Scientist: The target is a flavoprotein from Ktedonobacterales: MTEEITKRVIYHIVCAAPPAQDVQAFVHLAQAAGWDVCLIATPHAKSFIDGQYLEQLTGHPVRSEFKPIGTTDIFPKMDAMVIAPMTLNTTTKWAQGHADTLALSQLCKGLGLGLPIVAAPCITGPFSRHPAFSPSIALLREYGVKVLYDPERYPAPQIVPWPSILEALNAAASYGPAASF
The starting design is an antibody Fv, each chain numbered sequentially: VH: DVQLQESGPSLVKPSQTLSLTCSVTGDSISDGLWSWIRKFPGNRLEYMGFVFDAENTLYNPSLKSRISITRDTSKNQYYLDLNSVTTEDTATYYCANIRKDYWGQGTLVTVSA VL: DIVLTQSPATLSVTPGNSVSLSCRASQSILYSQHWYQQKSHESPRLLIKYANVLMSGIPSRFSGSGSGTDFTLSINSVETEDFGMYFCQQPFPAGRTFGGGTKLEIK

Predicted starting complex, target first:
């Protein structure tokens, strides 16, 4: 019998910032690298994305809401996470342990499981100067999140390039939660 | 049924500010990406920028020092201001929601002394 | 910035013949490429999204292909209603761009 090889699963959290319009580019790259991609969009991010196209592309529905009580999980279990783009709202809430939306609940669960997580902030100038932003990034890094934030080279409305996000994800996923530390 | 309608002056003098209004019916502008696009003589299209949640904007870098896109959700309208216009700004201006493929019918603005 | 180059600038065709319109991106945009049509005195409309996904209500004689840097819009058996401008568009990153357009006109 041929040994079964199960694709590793990534949950990709998409927030409401301009790079969300191009999230299918990351899905293509991640799939080519062998990832099974499951998308979760924050409520306002739904306006940026083509949910029907993304469902066709990934083979999974794009989720934004908690499922009704008593329904079965429609996503396979996650092995890793990417949040790109990440907004100020999600950065600060996640760093403080808020879990009252599907996206935040899964992000908090990912930290609790010690999963590899890559985050790519897209923060406009006024929002990047909010006093909570830099401390929240520092907390997320302390928690083990790989935060890719380079506003000098990639100022809003950009984020770090999708290939760089995938490279960071693949590198983080090679070490496992207990292996190095 | 969603309709977008541009309104504003058809003639603007050089060095003035071009100001246009997009009136939206059938959908709320509170959500989504609400854009301005222009078509020059010779049929070239230029994406100018958009406004979205919390009055955040994205502008074409070639226009960033001259452009302002704002909205008034209570009137369900959004606006274009283009400062310091020249004859090179003569174009048909469209308001649009690109992701949903909603377009206004366009309004020709001529910049002439 | 990503530059989209469309060719030819003008394409004259007799109705019933087939044509192909080219769009080249200055760097890879994977599948993030769209085709718009604009007929005289009308607003643009989306024909094909993500290089090859035909929009609902668009006749099946239209198709798109390509990825990366090279994209093609094909029209099999051009009809008189198809004459007008065709624009290649990419949505991101540098503030979205349109190609220079191809005018499809009657021979």
């Amino acid at each position: 019998m041929t040994e079964e090889i199960t694709k590793r699963v990534i949950y990709h959290i998409v927030c409401a910032a301009p790079p969300a319009q191009d999230v299918q580019a990351f899905v293509h790259l991640a799939q080519a690298a062998g990832w099974d991609v499951c998308l979760i969009a924050t409520p306002h991010a739904k306006s940026f994305i083509d949910g029907q196209y993304l469902e066709q592309l990934t083979g999974h529905p794009v989720r934004s809401e908690f499922k009704p009580i008593g329904t079965t999980d429609i996503f396979p279990k996650m092995d890793a996470m990417v949040i790109a783009p990440m907004t100020l709202n999600t950065t600060t809430k996640w760093a403080q342990g808020h879990a009252d939306t599907l996206a935040l609940s899964q992000l908090c669960k990912g930290l609790g499981l010690g999963l590899p997580i890559v985050a790519a902030p897209c923060i406009t100038g006024p929002f990047s100067r909010h006093p909570a932003f830099s401390p929240s990034i520092a907390l997320l890094r302390e928690y083990g999140v790989k935060v890719l934030y380079d506003p000098e080279r990639y100022p809003a409305p950009q984020i770090v390039p999708w290939p760089s996000i995938l490279e960071a994800l693949n590198a983080a996923a090679s070490y496992g939660p207990a292996a190095s530390f | 049924d969603v309709q977008l309608q541009e309104s504003g002056p058809s003639l603007v003098k050089p060095s003035q500010t071009l100001s246009l209004t997009c009136s939206v019916t059938g959908d709320s502008i509170s959500d989504g990406l609400w854009s301005w696009i222009r078509k020059f003589p010779g049929n070239r299209l230029e994406y100018m920028g958009f406004v979205f949640d919390a009055e955040n904007t994205l502008y074409n870098p070639s226009l960033k020092s001259r452009i302002s896109i704002t909205r008034d959700t209570s009137k369900n309208q959004y606006y274009l201001d283009l400062n310091s216009v020249t004859t090179e700004d003569t174009a048909t201006y469209y308001c649009a929601n690109i992701r949903k493929d909603y377009w206004g019918q366009g309004t020709l603005v001529t910049v002439s002394a | 910035d990503i530059v989209l180059t469309q060719s030819p600038a003008t394409l004259s065709v007799t109705p019933g013949n087939s044509v192909s319109l080219s769009c080249r991106a200055s760097q890879s945009i994977l599948y993030s490429q769209h085709w718009y049509q604009q007929k005289s005195h009308e607003s643009p409309r989306l024909l094909i999204k993500y290089a090859n996904v035909l929009m609902s209500g668009i006749p099946s004689r239209f198709s798109g292909s390509g990825s990366g840097t090279d994209f093609t819009l094909s029209i099999n058996s051009v009809e008189t209603e198809d004459f007008g401008m065709y624009f290649c568009q990419q949505p991101f990153p540098a503030g979205r761009t349109f190609g220079g357009g191809t005018k499809l006109e009657i021979k």
Everything here is computed, not measured: a model predicts the structures, and its view of the interface supplies the binding outcomes.
Take heavy-chain R99I with light-chain Y31N and Y50D. Is that variant better, worse or a tie against the starting design?

Colleague: Worse, and by a wide margin in the predictions, so the starting design stays the incumbent. Heavy-chain R99, in CDR-H3, lies against target F48 and I49; isoleucine touches Q21 instead. In CDR-L1, N31 keeps the contact with target H28 and adds an H-bond. In CDR-L2, Y50 rests on target Q24, D50 and Y53, whereas aspartate H-bonds to Q24 and Y53 but loses D50. Like charges repel, which may be why a second acid suits this spot poorly, though the three substitutions aren't separated.

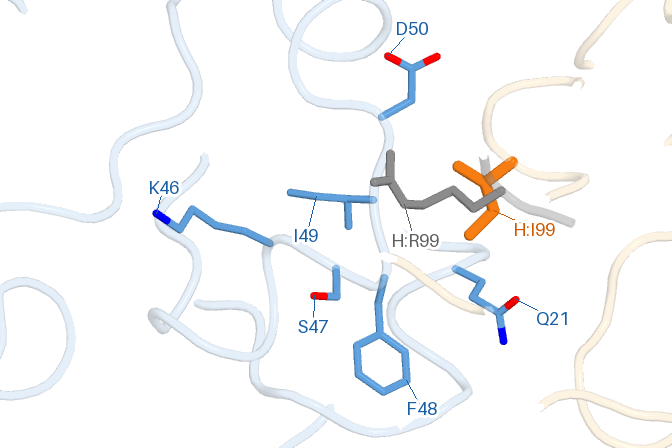
Close-up of heavy-chain R99I, with the old side chain in gray, the new one in orange and target residues Q21, K46, S47, F48, I49 and D50 in blue. Dashes in these pictures mark polar contacts in a single prediction; the text goes by what most predictions agree on, which may be fewer bonds.

Scientist: Next, heavy-chain L58Y together with light-chain Y50W. Does predicted binding rise?

Colleague: Yes, it's predicted to rise, and this variant becomes the incumbent with both substitutions. In CDR-H2, L58 covers target P18 and P157, while tyrosine keeps only P157. In CDR-L2, W50 holds the same target residues as Y50 and gains an H-bond to D50. Tryptophan is broad and aromatic yet can still H-bond, which plausibly helps here, but the pair was only tried together.

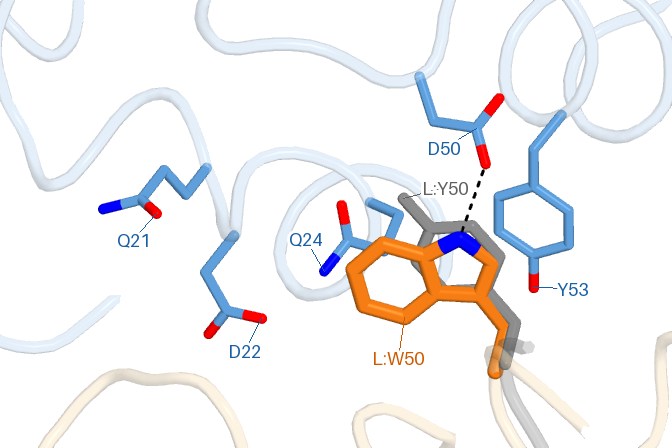
Close-up of light-chain Y50W with target residues Q21, D22, Q24, D50 and Y53.

Scientist: Now heavy-chain L33Y and R99Q. Gain, loss or neutral for binding?

Colleague: Loss, a large one as modelled, and the incumbent stands. L33, in CDR-H1, is nestled against target Q21 and F48. R99 touches target F48 and I49, and its side chain H-bonds to the backbone of S47 and I49. The model can't place either replacement with confidence, so the contacts don't show which substitution does the damage.

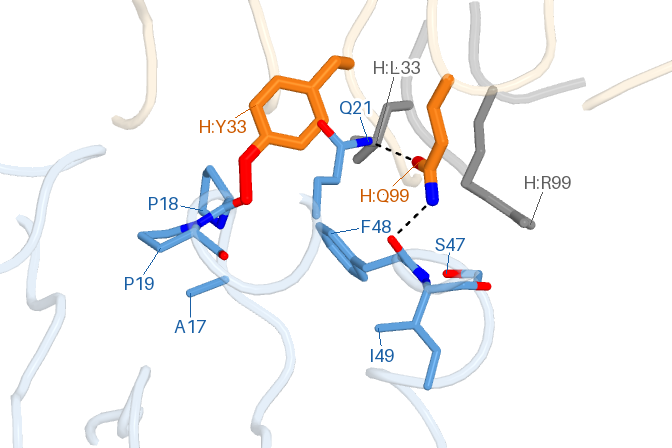
Close-up of heavy-chain L33Y and R99Q with target residues A17, P18, P19, Q21, S47, F48 and I49.

Scientist: What about heavy-chain L33V plus Y58L, which puts the original leucine back at 58? Would the binder bind better or worse?

Colleague: Worse, according to the predictions, so Y58 and L33 both stay. The contacts hardly explain it: V33 still meets target Q21 and F48, and L58 still meets P157. Valine is smaller than leucine and may fill the space beside F48 less fully, but the return to L58 could matter just as much.

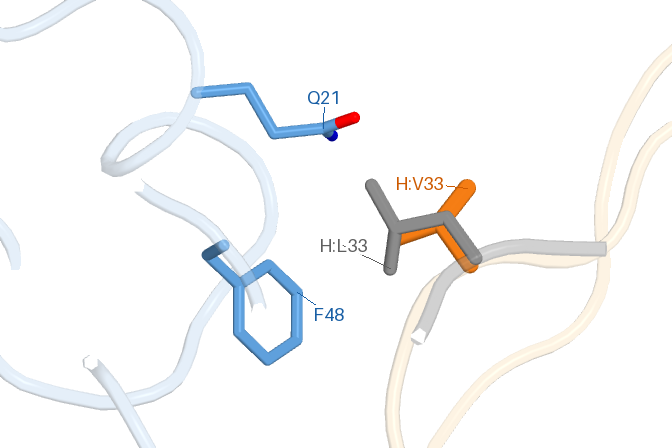
Close-up of heavy-chain L33V with target residues Q21 and F48.

Scientist: On the light chain, try S32N and F92M. Better, worse or a tie?

Colleague: Worse, on the model's reckoning; the incumbent is unchanged. N32, in CDR-L1, preserves the serine's H-bonds to target D22 and Q24. In CDR-L3, F92 lies against target P19 and D22, and methionine keeps only D22. Losing the aromatic ring at 92 is a reasonable suspect, though not an isolated one.

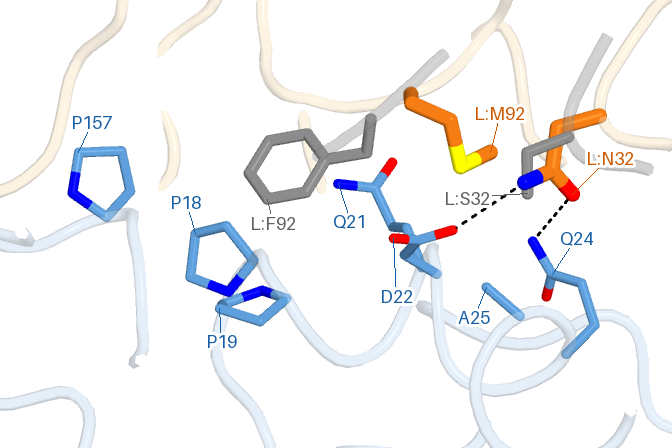
Close-up of light-chain S32N and F92M with target residues P18, P19, Q21, D22, Q24, A25 and P157.

Scientist: Then three on the heavy chain: G32P, L33A and T57D. Does binding rise?

Colleague: No, it's predicted to fall a long way, and none of the three is kept. In the incumbent, G32 only grazes target S47 and T57 only grazes P157, while L33 has real contact with Q21 and F48. None of the new side chains is placed reliably. Alanine is much smaller than leucine, so a poorly filled space at 33 may contribute, but the structure can't confirm it.

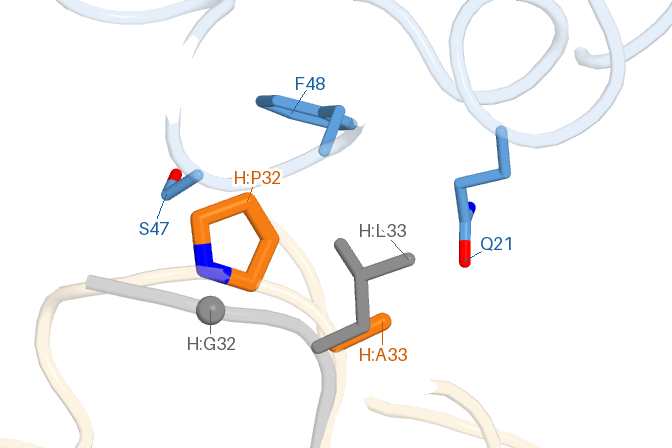
Close-up of heavy-chain G32P and L33A with target residues Q21, S47 and F48.

Scientist: Consider heavy-chain E55W with light-chain L30Y. Is that variant a gain, a loss or neutral?

Colleague: Loss, by prediction, so the incumbent holds. E55, in CDR-H2, sits against target P126 and F127; tryptophan gives those up for a glancing touch on T124. In CDR-L1, Y30 retains leucine's contacts with target A25 and L29. The lost contact at 55 looks the likelier cause, but that is only an inference.

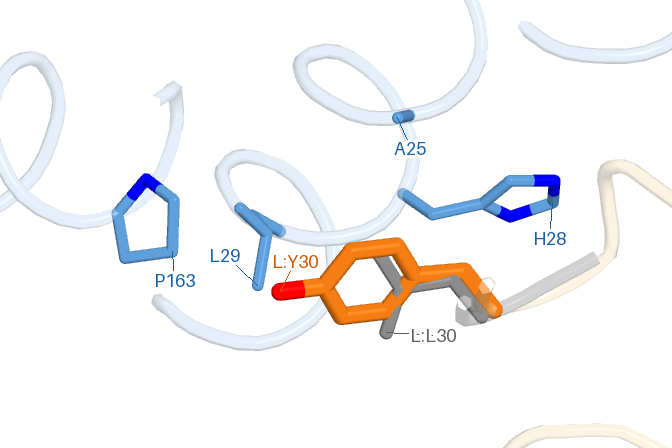
Close-up of light-chain L30Y with target residues A25, H28, L29 and P163.

Scientist: Light-chain L30Y again, this time with S32R and V53A. Would the binder bind better or worse?

Colleague: Far worse, the model expects, and all three are dropped. Y30 now loses target A25 and keeps L29. R32 trades serine's H-bonds to D22 and Q24 for a salt bridge with D22, and A53, in CDR-L2, still touches Y53. Elsewhere, light-chain F92 gains Q21 while heavy-chain F50 loses P18. The new charge pairing evidently doesn't make up for the rest, and the contacts don't single out a culprit.

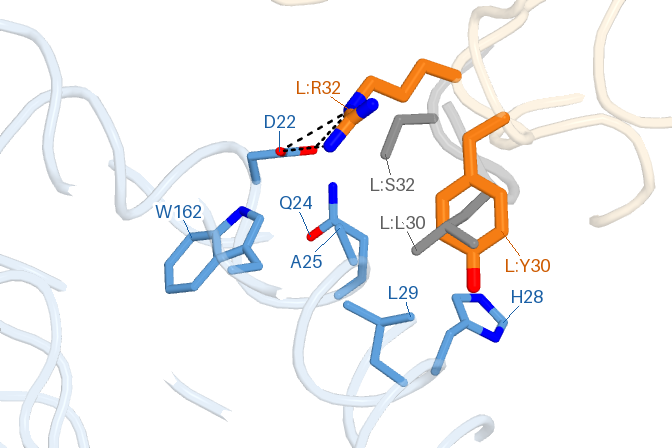
Close-up of light-chain L30Y and S32R with target residues D22, Q24, A25, H28, L29 and W162.

Scientist: Next, heavy-chain F52Y with light-chain W50Y and P93N. The middle one restores the starting residue. Better, worse or a tie?

Colleague: Better, in the predictions, and all three substitutions are carried forward. In CDR-H2, F52 touches target F48; Y52 adds P18. In CDR-L2, Y50 covers the same target Q24, D50 and Y53 as tryptophan but without the H-bond to D50. Position 93, in CDR-L3, has no steady target contact either way. Heavy-chain L33 also reaches P18, F50 reaches P157 and N56 H-bonds to T124, while light-chain R96 loses its H-bond to Q21. The wider heavy-chain contact may drive the improvement, but no single substitution can claim it.

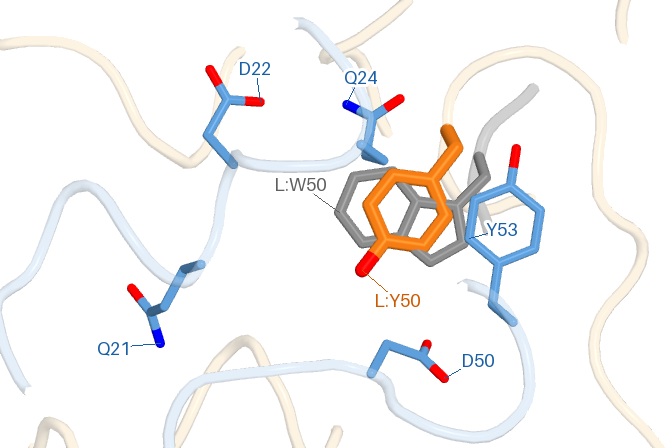
Close-up of light-chain W50Y with target residues Q21, D22, Q24, D50 and Y53.

Scientist: From that incumbent, heavy-chain Y52H and light-chain K49L. Does binding rise?

Colleague: No, it falls heavily in the model, and the incumbent keeps Y52 and K49. H52 gains an H-bond to target S47 and keeps F48, but loses P18. K49, a framework residue, forms a salt bridge with target D50, and leucine makes no steady contact at all. Heavy-chain D31 also loses its H-bond to H44. An uncharged side chain can't pair with an acid, which probably hurts, although Y52H may share the blame.

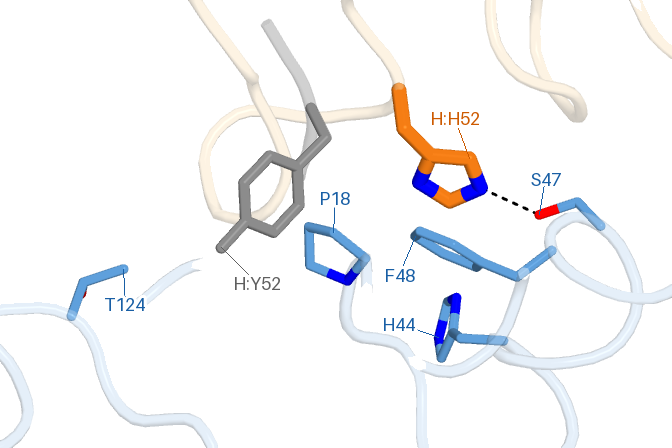
Close-up of heavy-chain Y52H with target residues P18, H44, S47, F48 and T124.

Scientist: How about heavy-chain L33I with light-chain Y50E and A94P? Gain, loss or neutral?

Colleague: Loss, and a large one as computed; nothing is kept. I33 holds the same target P18, Q21 and F48 as leucine, and P94, in CDR-L3, adds P157 to alanine's contact with Q158. E50 keeps Q24, with an H-bond, and Y53, but loses D50. Heavy-chain R99 also loses its salt bridge with D50. Putting another negative charge near that aspartate is the plainest suspect, as it was with Y50D.

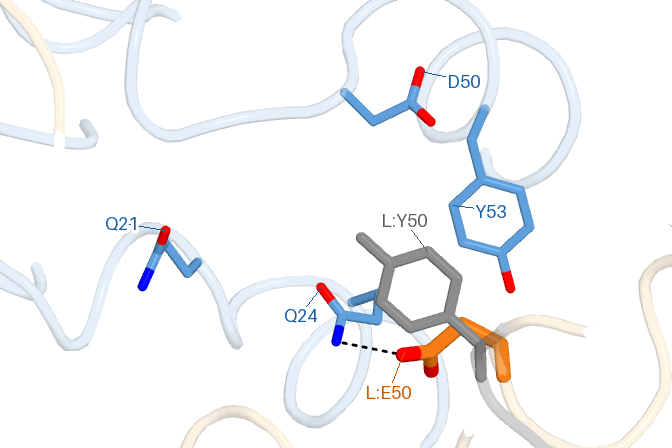
Close-up of light-chain Y50E with target residues Q21, Q24, D50 and Y53.

Scientist: Now heavy-chain Y52F and R99L, plus light-chain Y50L. Would the binder bind better or worse?

Colleague: Much worse, apparently, if the predictions hold, so the incumbent remains. F52 keeps target P18 and F48 and even adds A17. R99 has contacts with Q21, F48 and I49, an H-bond to the backbone of I49 and a salt bridge with D50; L99 keeps only F48. In CDR-L2, L50 keeps Q24 and Y53 but loses D50. Leucine offers neither charge nor an aromatic ring, so either loss could matter, and this variant can't rank them.

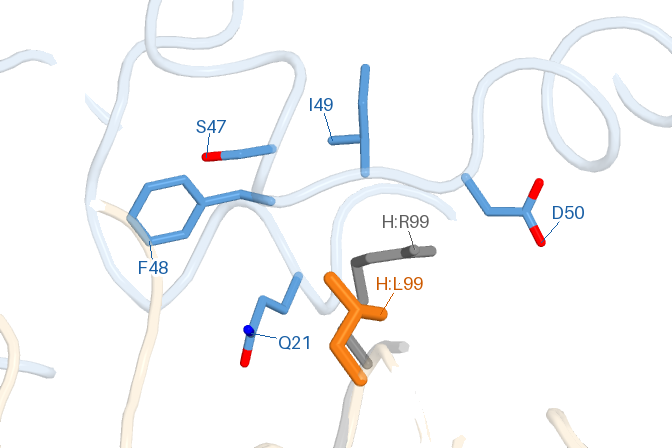
Close-up of heavy-chain R99L with target residues Q21, S47, F48, I49 and D50.

Scientist: Heavy-chain G32I, then, with light-chain Y31L and Y50L. Better, worse or a tie?

Colleague: Worse, with a large predicted drop, and the incumbent is untouched. I32 sits on target S47, which glycine only brushes along with F48. L31 keeps H28, but L50 again loses D50. The light chain shifts too: F92 leaves Q21 and D22 for W162, and L30 loses A25. Losing two tyrosines may weaken this side of the interface, though G32I is mixed in.

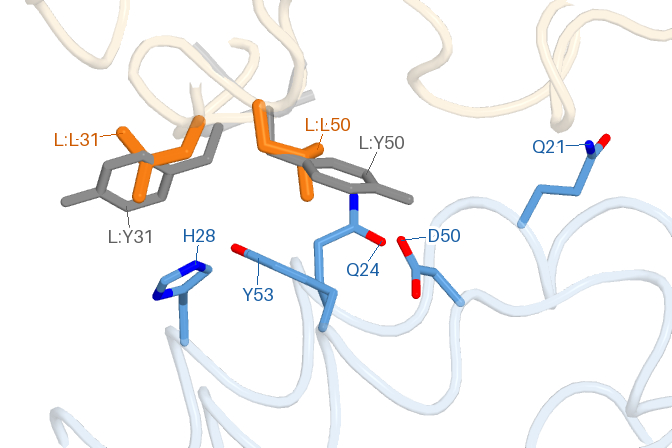
Close-up of light-chain Y31L and Y50L with target residues Q21, Q24, H28, D50 and Y53.

Scientist: Heavy-chain R99L comes back, now with light-chain S32A and A94L. Does binding rise?

Colleague: Yes, it's predicted to rise, and all three substitutions enter the incumbent. L99 keeps target F48 and I49 while giving up Q21, the backbone H-bond and the salt bridge with D50. A32 only skims D22 and Q24, where serine H-bonds to both. L94 reaches P157 as well as Q158. Greasy leucines suit F48, I49 and P157, which may outweigh the lost polar contacts. So R99L can sit in an improved design, at least in this company.

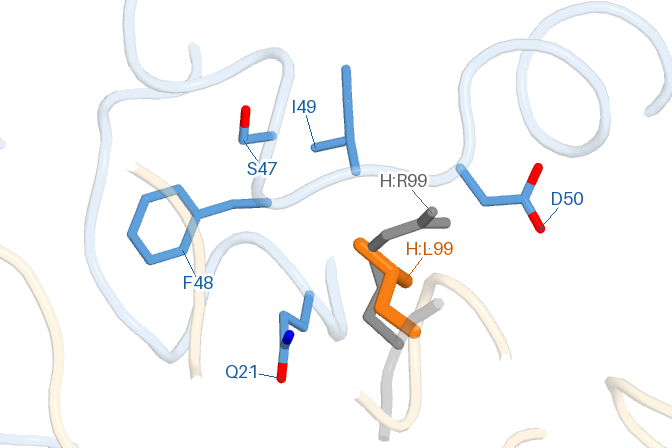
Close-up of heavy-chain R99L with target residues Q21, S47, F48, I49 and D50.

Scientist: Against that new incumbent, heavy-chain F50R and Y58F with light-chain R96A. Gain, loss or neutral?

Colleague: Loss, the model predicts, so the incumbent stays. In CDR-H2, F50 rests on target P18 and P157, which R50 hardly meets, and F58 loses Y58's contact with P157. In CDR-L3, A96 can't make arginine's H-bond to Q21. A charged side chain is a poor match for two prolines, a likely part of the loss, but contact disappears at all three positions.

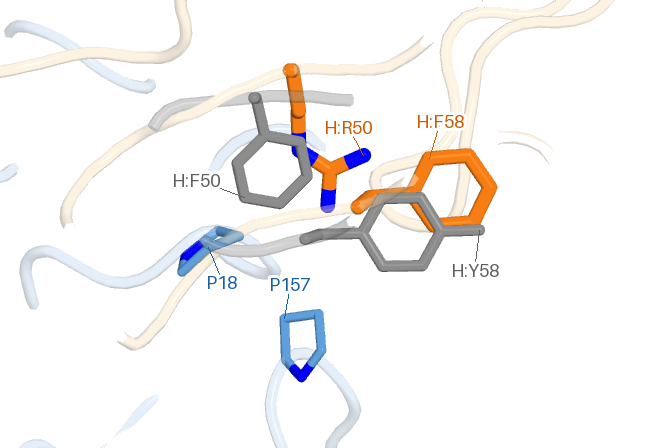
Close-up of heavy-chain F50R and Y58F with target residues P18 and P157.

Scientist: Try heavy-chain L33E with light-chain F92Q and L94N. Would the binder bind better or worse?

Colleague: Far worse, by the model's estimate, and all three are rejected. E33 loses target P18 and Q21 and keeps F48. Q92 loses Q21 and keeps D22, while N94 gives up P157 and just reaches Q158. Polar or charged groups replace greasy ones at every position, which probably explains the direction, if not each one's share.

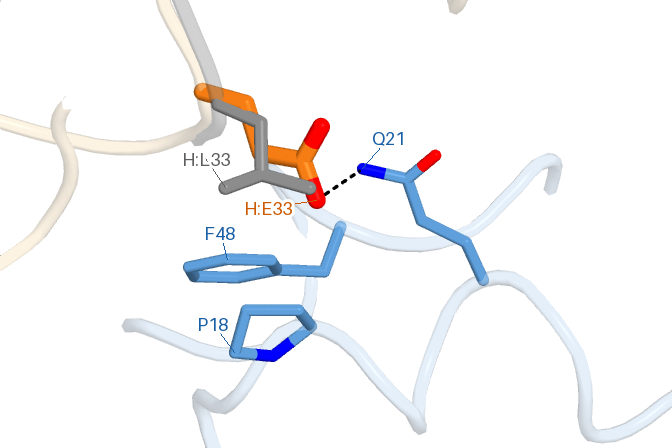
Close-up of heavy-chain L33E with target residues P18, Q21 and F48.

Scientist: And heavy-chain Y52L with light-chain Y50G? Better, worse or a tie?

Colleague: Worse, by a large predicted margin, so the incumbent survives. Y52 covers target P18 and F48; Y50 covers Q24, D50 and Y53 and H-bonds to D50. Neither replacement is placed with confidence. Glycine has no side chain to replace what Y50 does, a likely cost, but the effect of Y52L can't be separated from it.

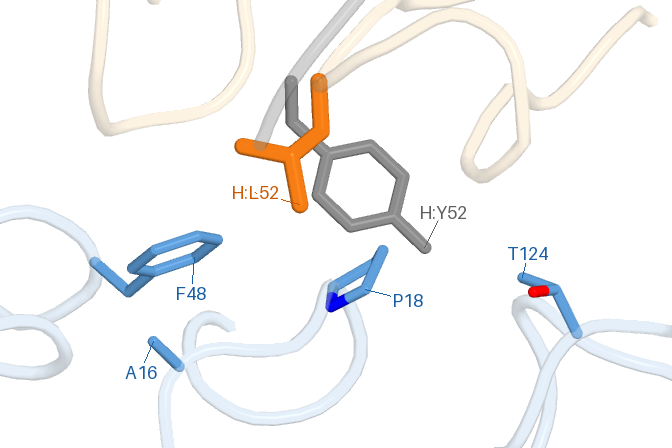
Close-up of heavy-chain Y52L with target residues A16, P18, F48 and T124.

Scientist: Which design is best overall, then?

Colleague: The variant that joined heavy-chain R99L to light-chain S32A and A94L. It's predicted to bind far better than the starting design, from which it differs by heavy-chain F52Y, L58Y and R99L and light-chain S32A, P93N and A94L.
Best design: VH: DVQLQESGPSLVKPSQTLSLTCSVTGDSISDGLWSWIRKFPGNRLEYMGFVYDAENTYYNPSLKSRISITRDTSKNQYYLDLNSVTTEDTATYYCANILKDYWGQGTLVTVSA VL: DIVLTQSPATLSVTPGNSVSLSCRASQSILYAQHWYQQKSHESPRLLIKYANVLMSGIPSRFSGSGSGTDFTLSINSVETEDFGMYFCQQPFNLGRTFGGGTKLEIK

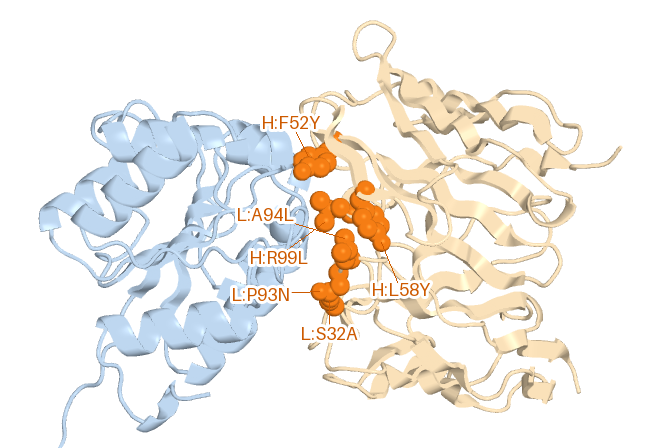
The whole final complex, with the target in pale blue, the binder in pale orange and the side chains that differ from the start as orange spheres.

Scientist: So what does this target want from a binder?

Colleague: The predictions favor a greasy, aromatic heavy-chain surface over target P18, F48 and P157. Leucine at 33 is the safest choice, since every variant replacing it does worse, always alongside other changes. F50 and Y52 belong to the same patch, and Y58 adds contact with P157. At 99, leucine can work, but its value depends on what accompanies it.

On the light chain, keep an aromatic residue at 50, beside target Q24, D50 and Y53. Tyrosine and tryptophan both appear in improved variants, while acids, leucine and glycine appear only in large losses. Keep K49 to pair with D50, and F92 against Q21 and D22. Leucine at 94 looks useful near P157, and the H-bonds from S32 seem dispensable.

Avoid adding negative charge near target D50, or polar and charged groups against the prolines and F48. Most substitutions were tested in company, so these are leanings, not separate verdicts, and whether any of these designs really binds is unknown.